Mutational analysis of a minibinder against a staphylococcal GNAT family acetyltransferase

The target, a GNAT family acetyltransferase from Staphylococcus, is modelled with this sequence: MKVITIEDEIWLNEIAKIHEYLISENESNYQVTTTSISLRYEMLKARLKYSQDAIFVSEQNTTLEGFIWAHYEPQMSVVQIEVLYVKPEYRKQSIATHLKNTIEEWAISIGATVIESTVNIDNHSMIQLNNHLGYHTTHLKMTKNLKGKNE

The starting design is a 66-residue minibinder: MTEEEKEEIKLQMDLSLLKFFELEREYRRRKRNGGGGSKEMIRRMKSLKQEAQDEYNRLKQELEDN

The site is largely helical. Target residues L39, M43, A46 and Y50 form a nonpolar strip bordered by the charged R40, E42, R47 and K49, with I23, E27 and Y30 nearby. The binder lays its first helix along this surface, while its second helix meets target L39. All structures and binding outcomes here are computational predictions, and none has been measured. Each trial mutates the working design, the best sequence found up to that point, and is compared with it.

Trial 1. Computationally, the binder carrying D14L/E24D binds far less favorably than the working design. Binder D14 ordinarily forms a salt bridge with target K49 and a hydrogen bond with Y50, while binder E24 pairs with target R40. Leucine can make neither polar bond, and aspartate has less reach than glutamate. The variant cannot be placed reliably, and either mutation could be responsible.

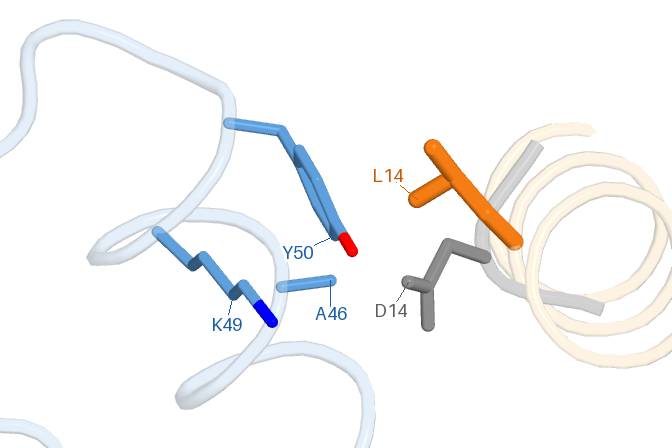
D14L beside target A46, K49 and Y50, with the old side chain gray, the new one orange and target residues blue. In every panel, a dashed line is a polar contact in that particular model; a bond that most other predictions lack is treated as absent in the text.

Trial 2. For mutant L18G/Y56R, predicted binding is diminished. Binder L18 rests against target A46, R47 and Y50, and binder Y56 against target L39. Glycine removes a side chain and tends to loosen helices, while arginine brings charge to a nonpolar contact. No dependable complex emerges, and the two effects cannot be separated.

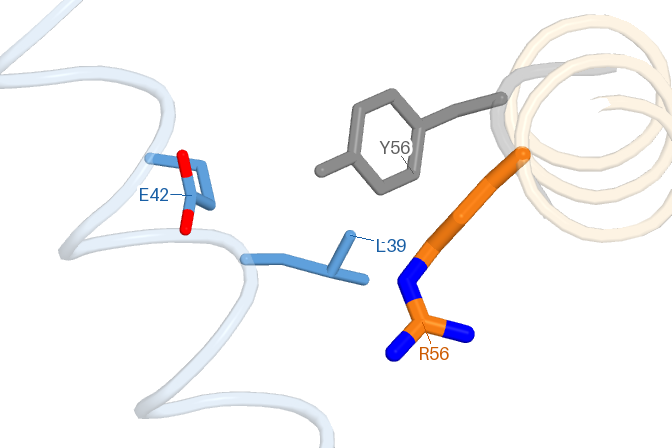
Y56R, overlaid on the earlier design's pose, near target L39 and E42.

Trial 3. Judged against the working design, R28V is predicted to weaken binding. Binder R28 lies against target I23 and forms a salt bridge with E27, whereas valine only grazes E27. Binder F21 also shifts from target R47 and W69 toward L39 and R40. Valine seems too short to fill this part of the site.

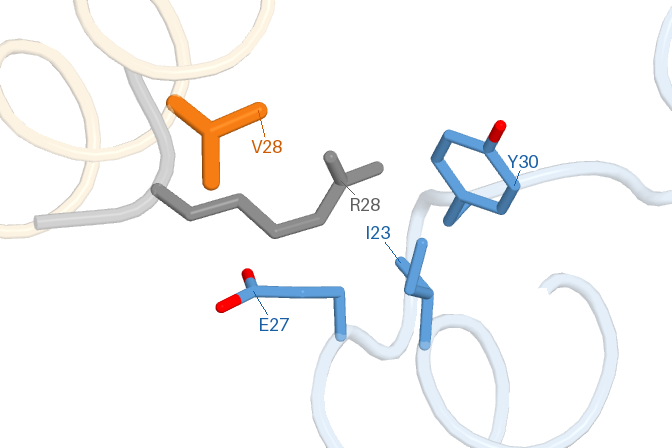
R28V with target I23, E27 and Y30.

Trial 4. The computed affinity of the K39V variant comes out even with that of the working design. Neither side chain at binder position 39 touches the target consistently, which probably explains the tolerance. Binder D14 gains a contact with target A46, but the mutation is not kept.

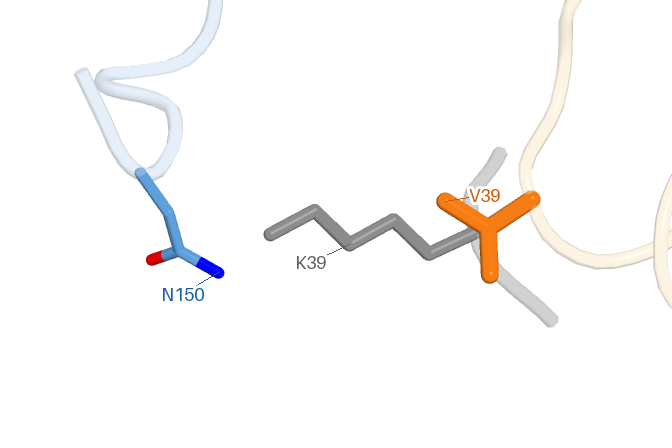
K39V with target N150.

Trial 5. In the model, the binder carrying R28E binds less favorably than the working design. Its placement is uncertain, but replacing the binder's arginine with glutamate would turn the salt bridge to target E27 into a likely repulsion. Any attraction to nearby target R40 apparently fails to compensate.

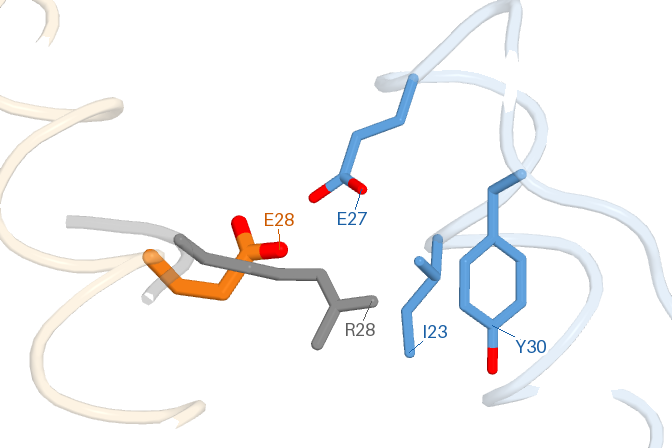
R28E, overlaid on the earlier design's pose, near target I23, E27 and Y30.

Trial 6. For mutant F21Q/R28F, predicted binding is enhanced. Binder F28 gives up the salt bridge but lies against target I23, E27 and now Y30, and removes a positive charge near target R40. Binder Q21 retains contact with target M43 and R47, loses W69 and adds a hydrogen bond to R47. Binder L17 also gains target L39, and binder F20 gains L39 and M43. An aromatic ring plausibly covers the I23 and Y30 patch better than valine or glutamate could, although this trial isolates neither mutation. Both are carried forward.

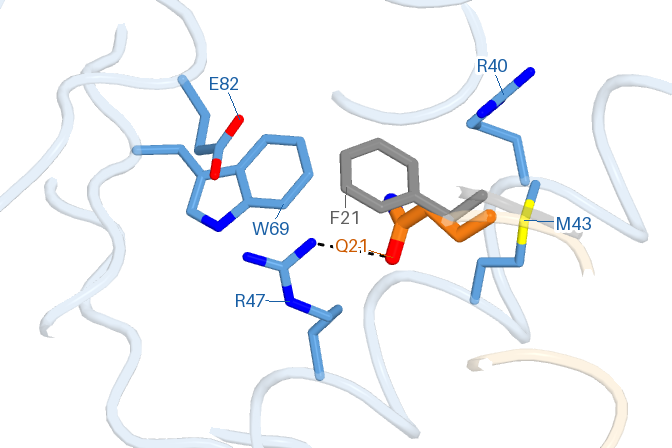
F21Q with target R40, M43, R47, W69 and E82.

Trial 7. Relative to the working design, E24Y confers greatly diminished predicted binding. Tyrosine cannot reproduce the salt bridge from binder E24 to target R40, and its bulk may be hard to accommodate. The variant has no reliable binding geometry to distinguish these explanations.

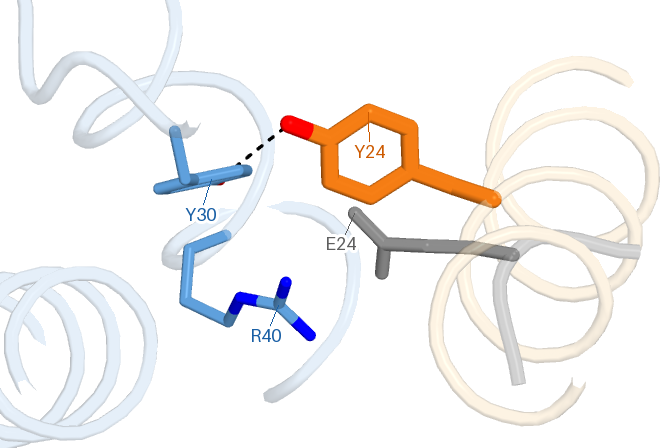
E24Y with target Y30 and R40.

Trial 8. The modelled affinity of the E24D/K31H variant falls far behind that of the working design. No trustworthy complex results. Binder K31 only brushes target E27 and S28, so the likelier cause is the shortened acid at binder position 24, which may no longer reach target R40. This agrees with trial 1, though both trials include a second mutation.

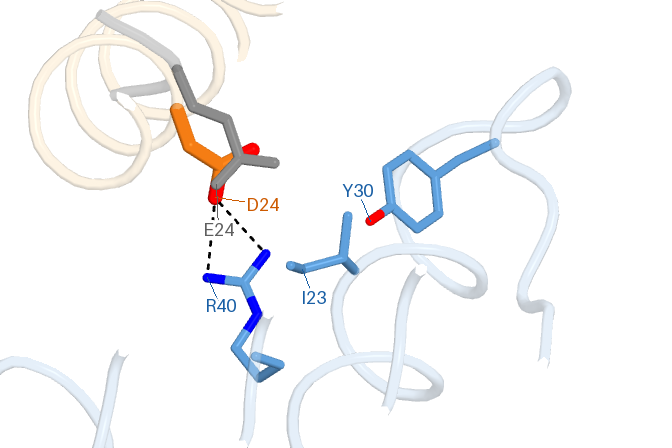
E24D with target I23, Y30 and R40.

Trial 9. Computationally, the binder carrying N57Y binds more favorably than the working design. Binder N57 makes no lasting contact, whereas tyrosine joins binder Q53 and Y56 around target L39. Fuller burial of that leucine probably accounts for the gain, despite a new approach between like charges, binder K39 and target K147. N57Y is carried forward.

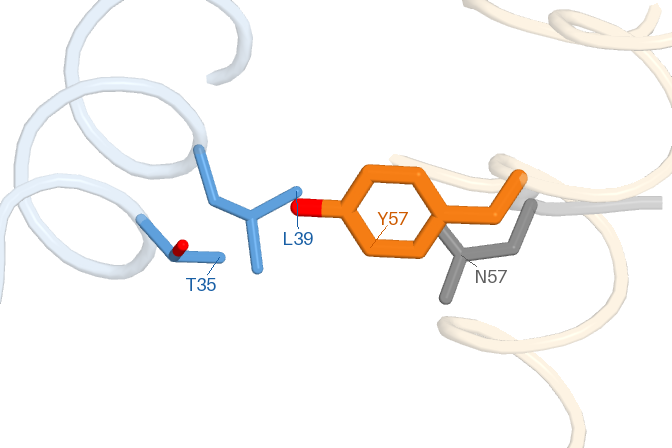
N57Y with target T35 and L39.

Trial 10. For mutant Q53I, predicted binding is preserved. Glutamine and isoleucine at this second-helix position both touch target L39, so making the existing contact more hydrophobic appears to add little. The working design keeps Q53.

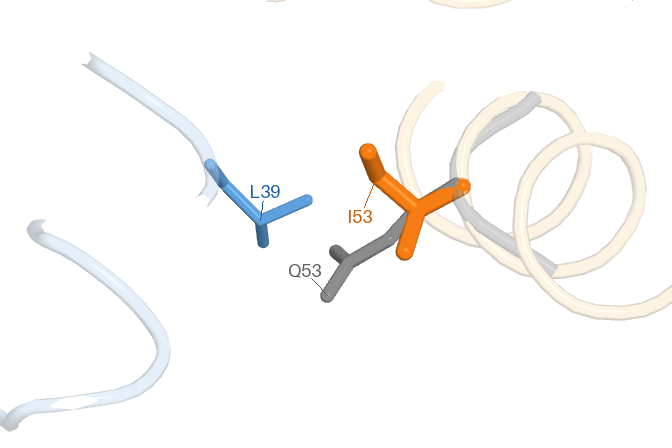
Q53I with target L39.

Trial 11. Judged against the working design, L11F/L15M is predicted to improve binding. Binder F11 maintains the contact with target Y50, and binder M15 now reaches the same ring, where L15 had no stable partner. The approach of binder K39 to target K147 also disappears. An aromatic ring and a flexible methionine may enclose the tyrosine more fully, though their separate contributions are unknown. Both enter the working design.

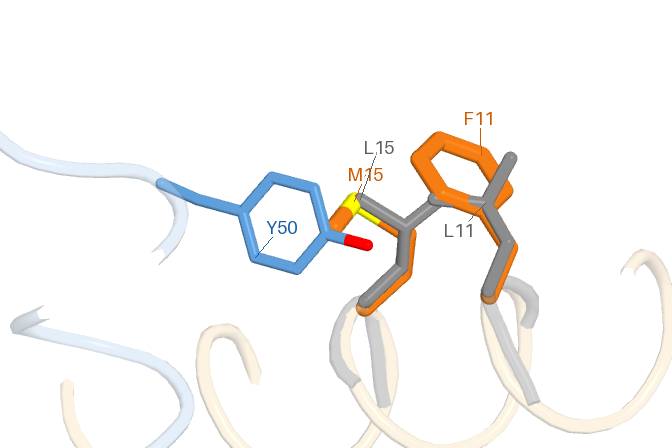
L11F/L15M with target Y50.

Trial 12. The computed affinity of the F20I/Q21F variant comes out level with that of the working design. Binder F21 regains target W69 but loses the hydrogen bond to R47, and binder I20 touches only target M43. Binder L17 and Y57 also lose target L39, while binder N33 gains a hydrogen bond to target K141. These changes may offset one another, and neither mutation is retained.

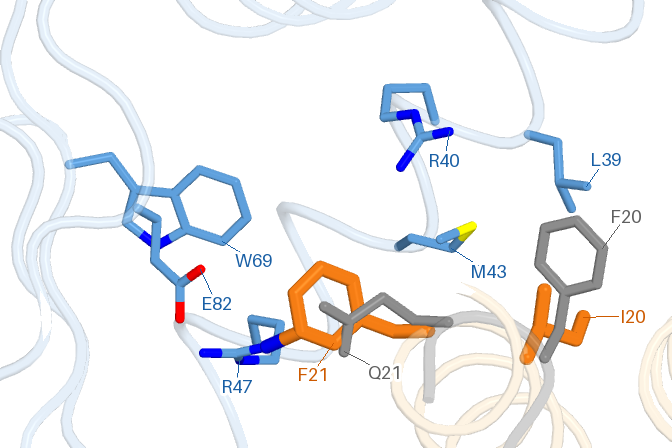
F20I/Q21F with target L39, M43, R47 and W69.

Trial 13. In the model, the binder carrying Q21F/Q61A binds comparably to the working design. Binder F21 again exchanges the hydrogen bond to target R47 for contact with W69, while binder L18 and F20 lose target Y50 and M43, respectively. Binder position 61 has no persistent contact in either form. The working design is unchanged.

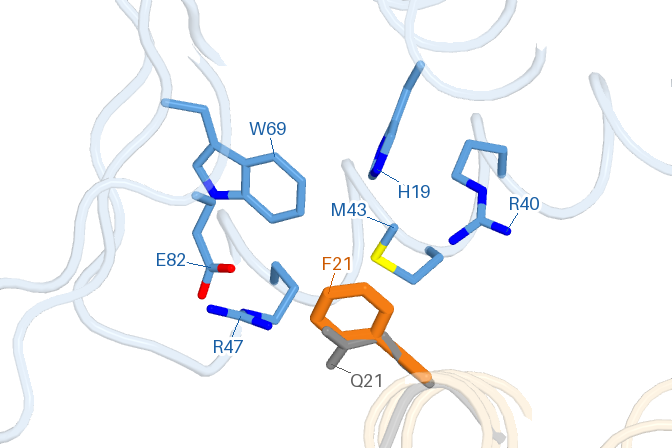
Q21F with target H19, M43, R47 and W69.

Trial 14. For mutant Y56R, predicted binding is sharply diminished. Binder Y56 helps cover target L39, and with arginine there the binder has no well-defined placement. A flexible, charged side chain is presumably a poor substitute for a ring against leucine. Unlike trial 2, this trial ties the loss to Y56R alone.

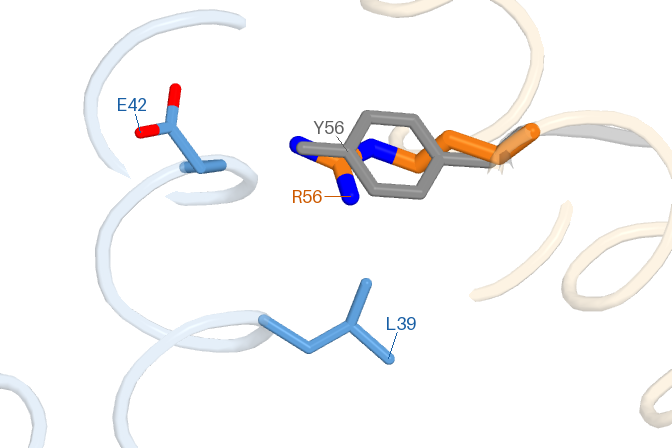
Y56R, overlaid on the earlier design's pose, beside target L39 and E42.

Trial 15. Relative to the working design, Q21F/R43A confers no appreciable change in predicted binding. The contacts shift as in trial 13, and neither arginine nor alanine at binder position 43 engages the target steadily, suggesting that this charge contributes little. Neither mutation is kept.

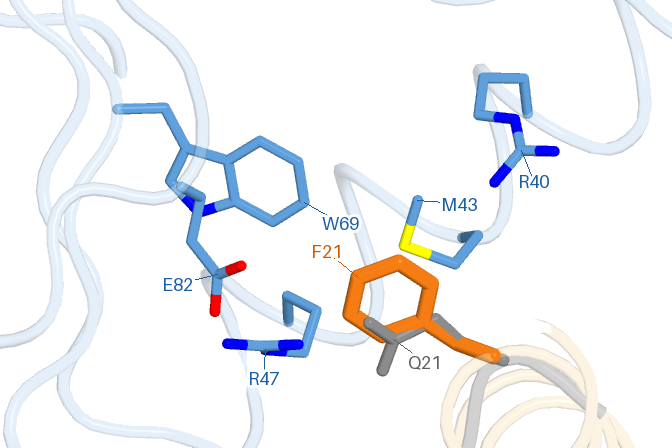
Q21F with target R40, M43, R47, W69 and E82.

Trial 16. The modelled affinity of the Q21W/S38A variant roughly matches that of the working design. Binder W21 keeps target M43 and R47 and extends to W69 and E82, which binder R25 now touches too. Losing the hydrogen bond to R47 and the contact of binder F20 with M43 may cancel these additions. Binder loop position 38 stays out of steady contact, and the pair is not adopted.

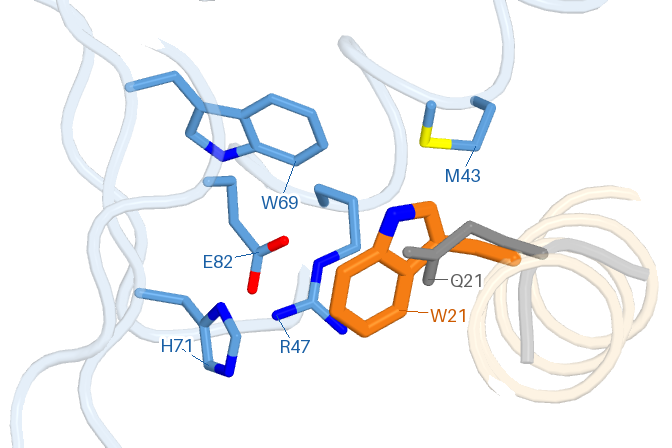
Q21W with target M43, R47, W69, H71 and E82.

Trial 17. Computationally, the binder carrying N33E binds about as well as the working design. Binder N33 only skims target T143, whereas glutamate forms a salt bridge with target K141. An ion pair made from a loop may barely repay the cost of shedding water and losing mobility. N33 is retained.

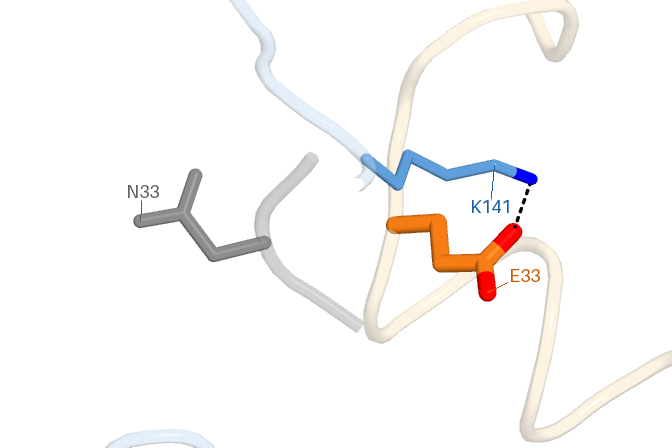
N33E, with the old binder overlaid on the new pose, beside target K141.

Trial 18. For mutant Q21F, predicted binding is essentially preserved. Binder F21 trades the hydrogen bond to target R47 for contact with W69, and binder E22 forms a salt bridge with R47. Binder L17 and F20 lose target A46 and M43, respectively. Q21 stays, but this neutral reversal suggests that R28F drives the gain in trial 6, with the caveat that the surrounding sequence has since changed.

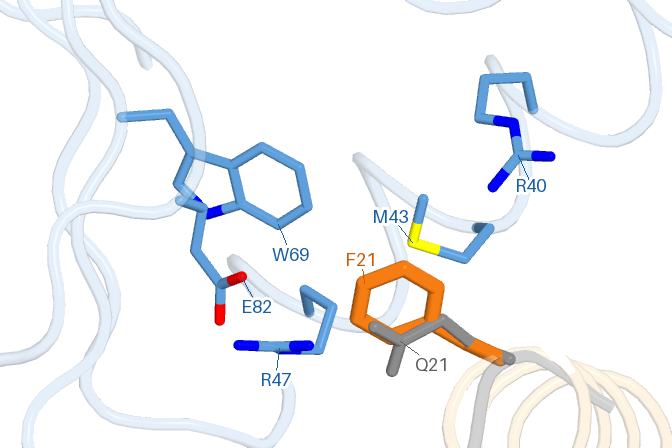
Q21F beside target R40, M43, R47, W69 and E82.

The best design overall comes from trial 11 and carries L11F/L15M/F21Q/R28F/N57Y. Its interface is modelled with confidence, and it is predicted to bind far better than the starting design.

Its sequence is: MTEEEKEEIKFQMDMSLLKFQELEREYFRRKRNGGGGSKEMIRRMKSLKQEAQDEYYRLKQELEDN

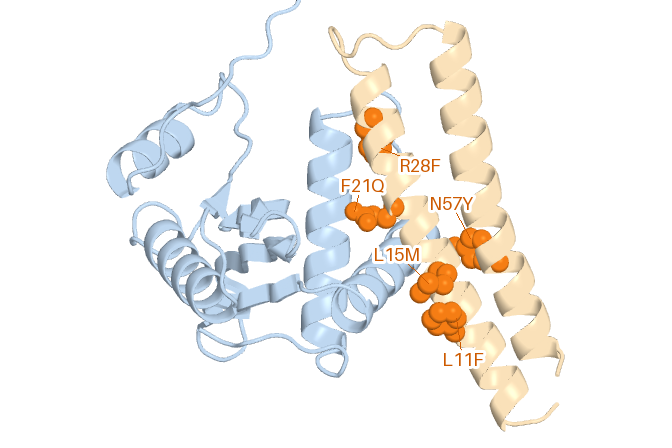
The final complex, with the target pale blue, the binder pale orange and the side chains that differ from the start as orange spheres.

For this target, the predictions favor large nonpolar side chains at three patches. Binder F11, M15 and L18 surround target Y50. Binder L17, F20, Y56 and Y57 cover target L39, alongside either glutamine or isoleucine at position 53. Binder F28 lies against target I23, E27 and Y30, while binder R32 supplies a salt bridge to E27. The predictions also favor glutamate at binder position 24, opposite target R40, and, less certainly, aspartate at position 14, opposite target K49 and Y50. Binder position 21 accepts glutamine, phenylalanine or tryptophan against target M43 and R47.

They disfavor tyrosine at binder position 24, valine or glutamate at 28 and arginine at 56. D14L, L18G and E24D are also suspect, although each appears only with another mutation. Mutations away from the interface and an added loop salt bridge bring no predicted benefit, whereas the gains accompany fuller coverage of the target's nonpolar side chains with the pairings to R40 and K49 intact.